Interviewer: The target is 2-amino-4-hydroxy-6-hydroxymethyldihydropteridine pyrophosphokinase from Prevotella.

Target sequence: MKVIITLGSNYNQEENIRKAKERLKELFPNICFSEQKWTEPIGIVSDRFLNCIATFETSYPQAIIERYFKQIETELGDSHENHKNGLVRIDIDLIKYGNKTIRDIIWL

Starting minibinder: MSAEQFERGRQHVASLIEKQKNPEDRGVLQRALAKISELEAEGVDAEEFLEEIMDTLEEGGGMNLRDLPAVMKPLNEIVQ

Designer: All structures and binding changes here are computed by a prediction model, not measured.

Interviewer: How does the binder mutation E47V fare?

Designer: It scores far below the starting design, our incumbent. E47, in binder helix 3, rests against target P61. Valine is shorter, uncharged and less suited to a helix, any of which might matter, but the mutant has no reliable predicted pose to show which.

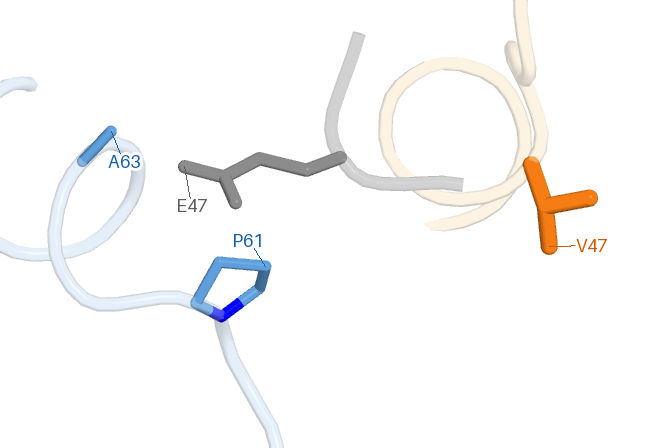
E47V overlaid on the earlier pose near target P61 and A63, with the old side chain gray, the new one orange and target residues blue. Each close-up shows one of several predicted models, with close polar atoms joined by dashes; only those that persist from model to model count as bonds in the text.

Interviewer: What about N76L, in helix 4?

Designer: That is computed to be strongly unfavorable. The binder's asparagine hydrogen-bonds to target S59 and lies against target Y60. The mutant's placement is uncertain, but leucine's side chain cannot form that bond, a likely cost.

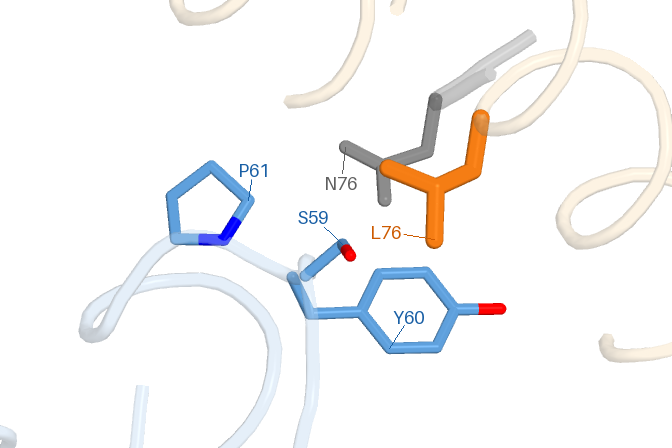
N76L beside target S59, Y60 and P61.

Interviewer: And reversing a charge with E58K?

Designer: The mutant scores far below the incumbent. E58, in binder helix 3, forms a salt bridge with target R67 and a hydrogen bond with target Q71. No dependable pose emerges, though lysine would presumably turn attraction to the arginine into repulsion.

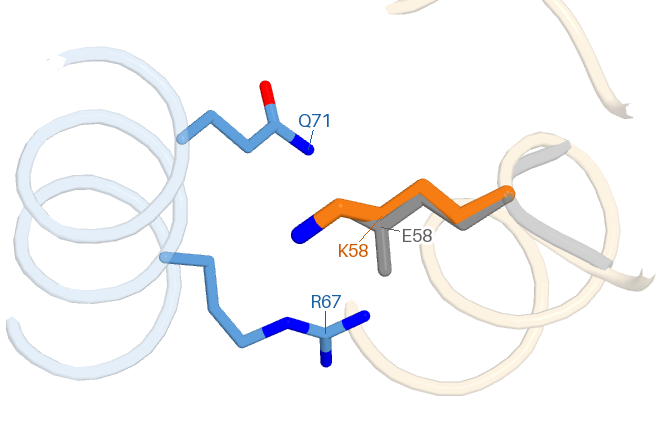
E58K overlaid on the earlier pose, with target R67 and Q71.

Interviewer: What does N76H do?

Designer: It is computed to be highly unfavorable, leaving the docking unresolved. Histidine can form hydrogen bonds, so polarity alone seems insufficient. Its ring may not fit where the small amide meets target S59 and Y60.

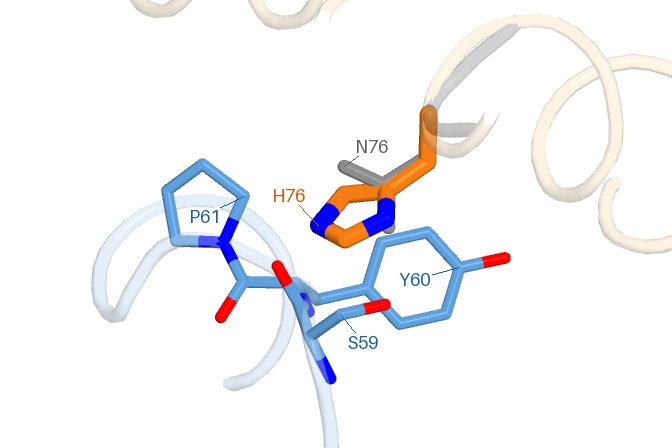
N76H superimposed on the earlier pose near target S59, Y60 and P61.

Interviewer: How about K73W, also in helix 4?

Designer: It scores far below the incumbent. Binder K73 has a backbone hydrogen bond with target Y60. A bulky indole might disturb that close approach, but without a trustworthy pose this is conjecture.

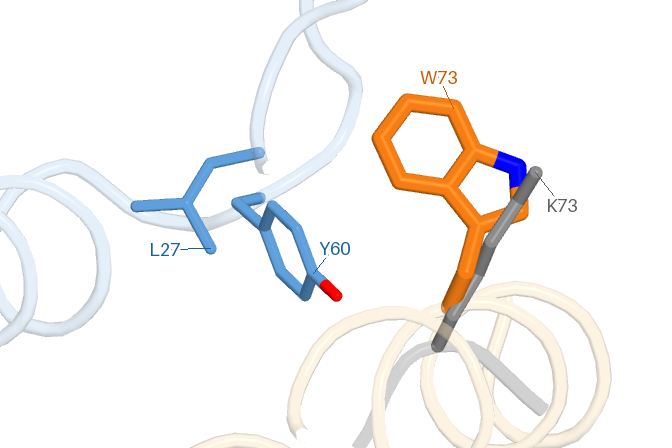
K73W with target L27 and Y60.

Interviewer: Suppose G9L and K73P come together?

Designer: The pair is computed to be very unfavorable, with no settled placement. Binder G9, in helix 1, has no consistent target contact. Proline could distort helix 4 where it bonds to target Y60, although the two effects cannot be separated.

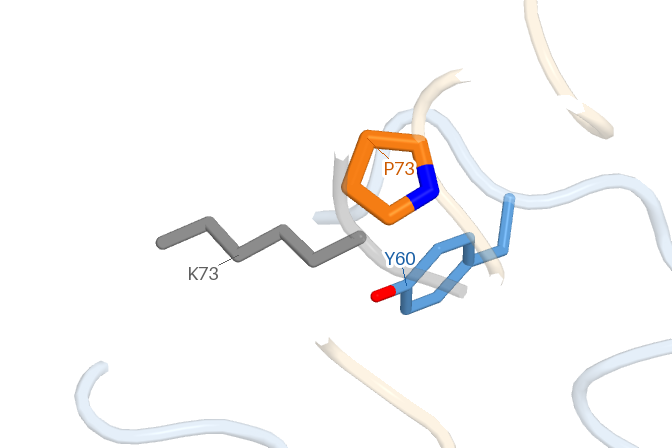
K73P next to target Y60.

Interviewer: What about two tyrosines, E58Y and M72Y?

Designer: This mutant scores far below the incumbent. The first mutation removes the charge that pairs with target R67. The second puts a rigid ring in helix 4, where flexible methionine meets target Y60. Either could hurt, and the new contacts are uncertain.

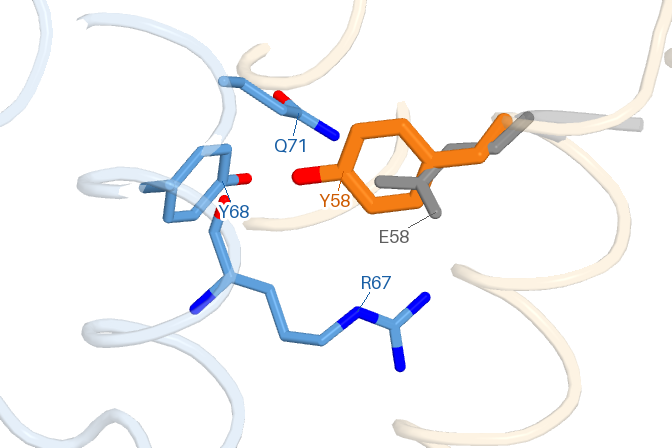
E58Y overlaid on the earlier pose, with target R67, Y68 and Q71.

Interviewer: And L68R?

Designer: It is computed to be unfavorable. Binder L68, in helix 4, sits against target Y68. A charged side chain probably replaces that hydrophobic contact poorly, though the model cannot place the mutant reliably.

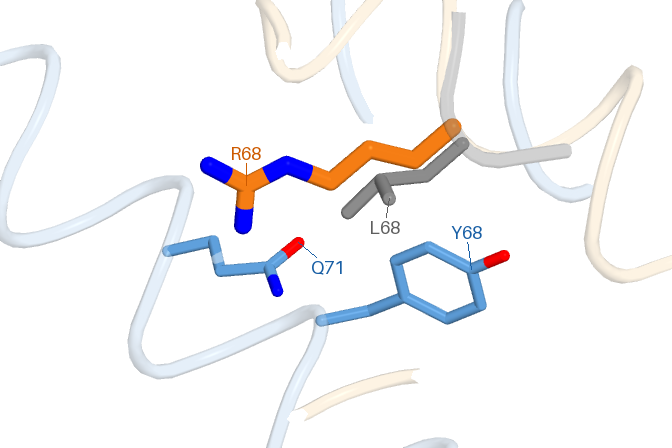
L68R near target Y68 and Q71.

Interviewer: What happens when E51G removes a side chain?

Designer: The mutant scores below the incumbent. Binder E51 touches target A63 from helix 3. Glycine gives up that side-chain contact and may loosen the helix, but no clear pose is available to confirm this.

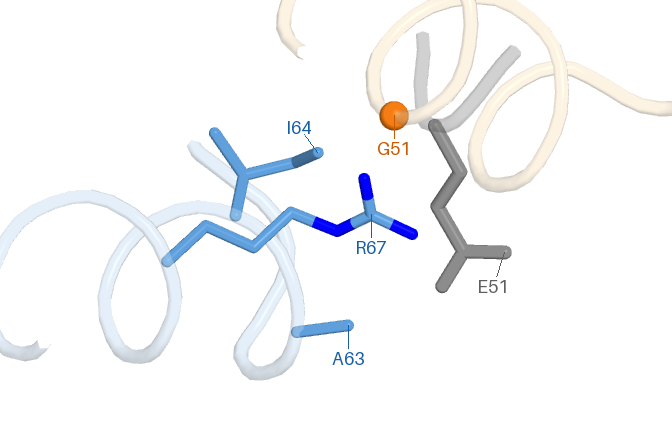
E51G facing target A63, I64 and R67.

Interviewer: How does L50V with K73Y compare?

Designer: It scores far below the incumbent, and its docking is unclear. Binder L50, in helix 3, nestles against target P61 and I64, which valine may struggle to reach. The new tyrosine adds a ring near target Y60, so either mutation could be responsible.

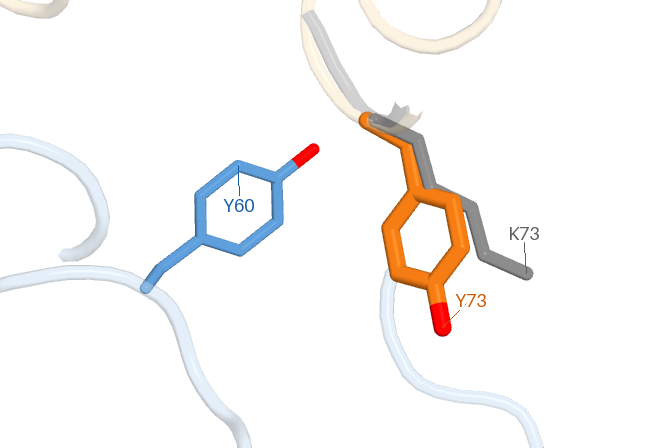
K73Y superimposed on the earlier pose beside target Y60.

Interviewer: And K73R combined with N76L?

Designer: Together they are computed to be strongly unfavorable, with no convincing pose. Arginine keeps the positive charge, but leucine again lacks the amide that bonds to target S59. N76L is already costly alone, so this says little about K73R.

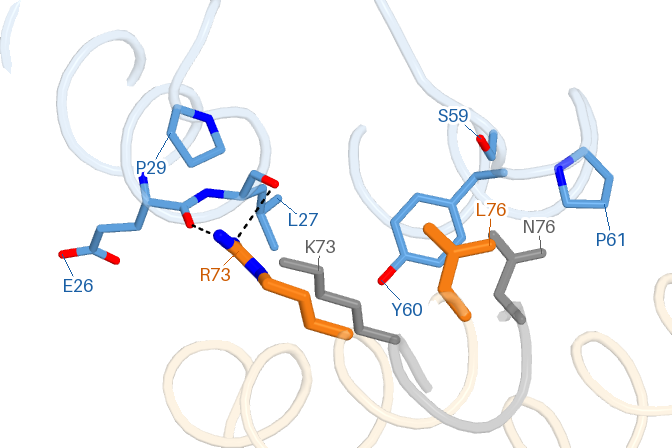
N76L and K73R among target E26, L27, P29, S59, Y60 and P61.

Interviewer: What about L65N and R66P, neighbors in helix 4?

Designer: That mutant scores below the incumbent. Binder L65 lies against target Y68, Q71 and I72, while binder R66 pairs with target E26 despite the like charge of target R23 nearby. The new arrangement is uncertain; lost hydrophobic packing and a lost salt bridge are both plausible costs.

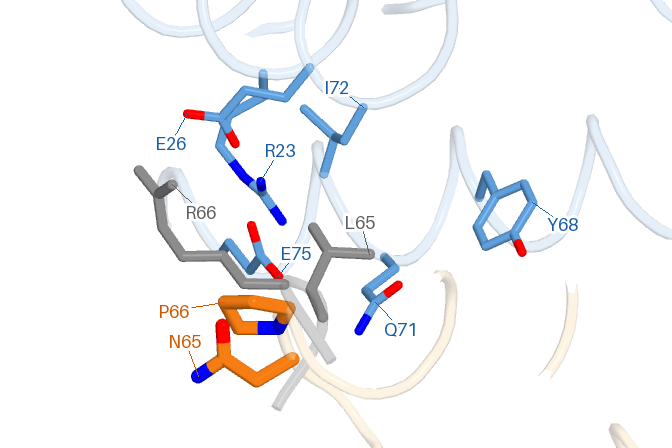
L65N and R66P with target R23, E26, Y68, Q71, I72 and E75.

Interviewer: How does P69I fare?

Designer: It scores far above the incumbent and takes its place. In binder helix 4, proline touches only target L27, whereas isoleucine reaches target Y68 too, probably filling this hydrophobic patch better.

Other contacts shift. Binder M63 gains a backbone hydrogen bond with target Q71, and binder L65 gains one with target E75, plus packing against target R23. Binder R66 is no longer close to that arginine. The hydrogen bonds from binder E58 to target Q71 and binder K73 to target Y60 drop out.

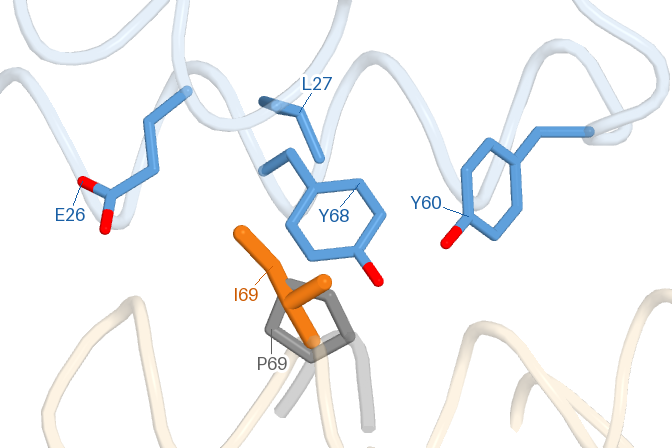
P69I amid target E26, L27, Y60 and Y68.

Interviewer: With P69I carried forward, what do E51D and R66V do?

Designer: They are computed to be very unfavorable. At binder position 51, contact with target A63 gives way to a salt bridge and backbone hydrogen bond with target R67. However, the valine loses the salt bridge to target E26, and binder I69 comes away from target Y68. Those losses may outweigh the gains, but neither mutation is isolated.

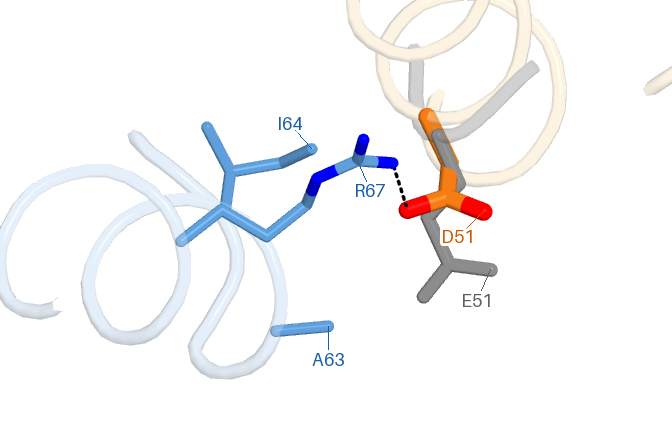
E51D near target A63, I64 and R67.

Interviewer: And A41E with N64S?

Designer: The mutant scores about level with the incumbent, so neither is kept. Binder position 41, in helix 2, makes no lasting target contact either way. At loop position 64, asparagine and serine both merely graze target Q71 and E75.

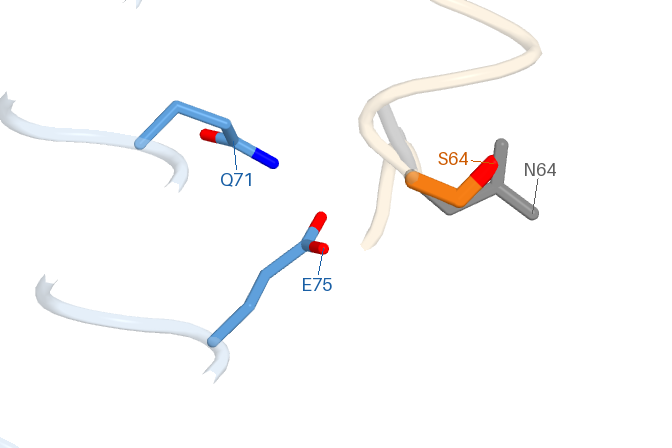
N64S beside target Q71 and E75.

Interviewer: How does N76L behave in the P69I background?

Designer: It scores far below the incumbent. Leucine rests against target S59 and Y60 but loses the hydrogen bond to the serine. Binder Q80 picks up a bond to that serine, apparently without compensating. This supports a specific role for the asparagine's amide.

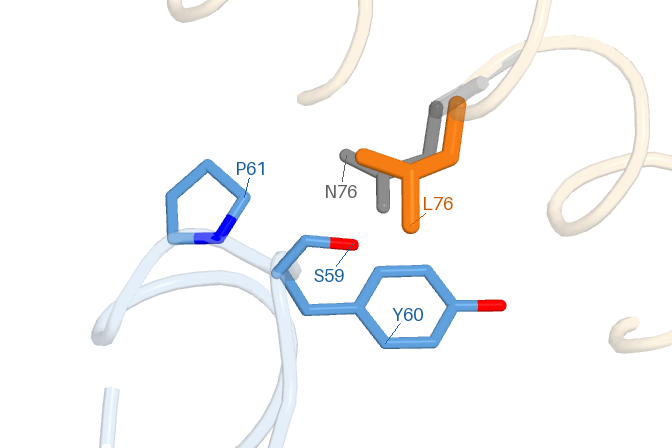
N76L against target S59, Y60 and P61.

Interviewer: What about D25K together with E51V?

Designer: The pair scores above the incumbent, and both carry forward. Binder position 25, in helix 2, has no stable target contact before or after. Binder V51 only brushes target A63, I64 and R67, where glutamate packed against the alanine, and binder L68 loses its contact with target Y68. These contacts don't explain the gain, and neither mutation can take sole credit.

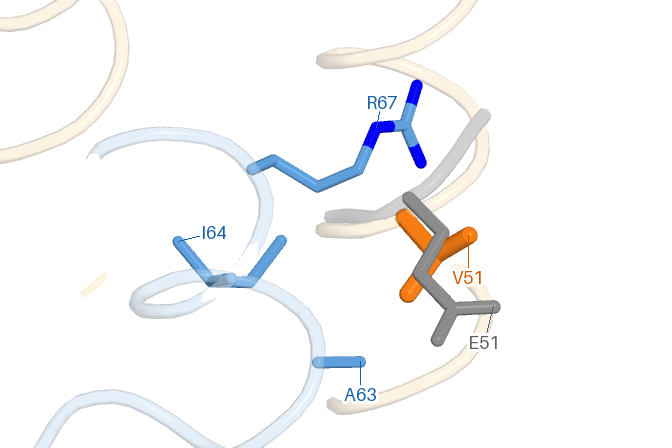
E51V facing target A63, I64 and R67.

Interviewer: And adding K73P alone to that design?

Designer: It is computed to be strongly unfavorable. In this incumbent, binder K73 again has its backbone hydrogen bond with target Y60; proline loses it and only skims target Y60 and Y68. Binder E58 regains its bond to target Q71, but binder M63 loses its own, and binder L65 leaves target Q71 and I72. Such scattered changes suggest that proline distorts or displaces helix 4.

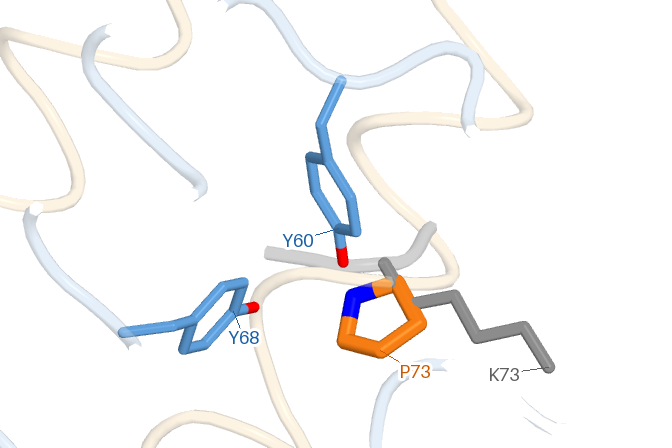
K73P near target Y60 and Y68.

Interviewer: Which design ranks highest overall?

Designer: The one carrying D25K, E51V and P69I, which scores far above the start.

Final sequence: MSAEQFERGRQHVASLIEKQKNPEKRGVLQRALAKISELEAEGVDAEEFLVEIMDTLEEGGGMNLRDLIAVMKPLNEIVQ

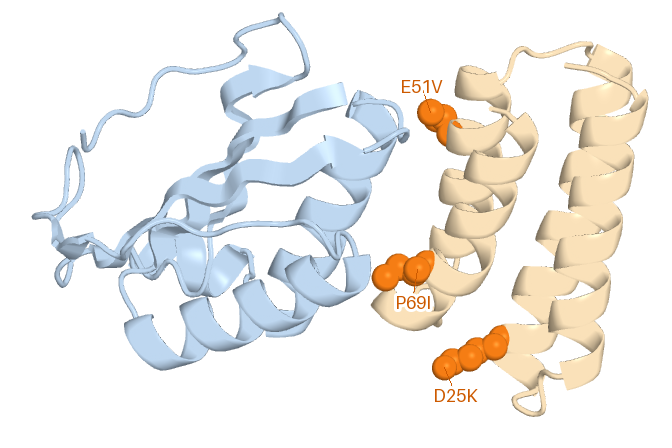
The whole final complex, with the target pale blue, the binder pale orange and side chains that differ from the start as orange spheres.

Interviewer: So what does this target want from a binder?

Designer: The predictions favor hydrophobic side chains along binder helices 3 and 4. Binder L50 and M54 cover target P61, I64, R67 and Y68, while binder L65 meets target R23, Y68, Q71 and I72. The clearest single gain is isoleucine at binder position 69, spanning target L27 and Y68.

Around that core, they favor matched polar groups: acidic binder D55 and E58 for target R67, basic binder R66 for target E26, and the small amide of binder N76 for target S59. They also favor keeping binder E47 against target P61, leucine at binder position 68, and the backbone hydrogen bonds linking binder M63, L65 and K73 to target Q71, E75 and Y60, respectively.

On the binder, the predictions argue against valine at 47, glycine at 51, lysine at 58, arginine at 68, proline or tryptophan at 73, and leucine or histidine at 76. Binder K25 and V51 are supported only as a pair.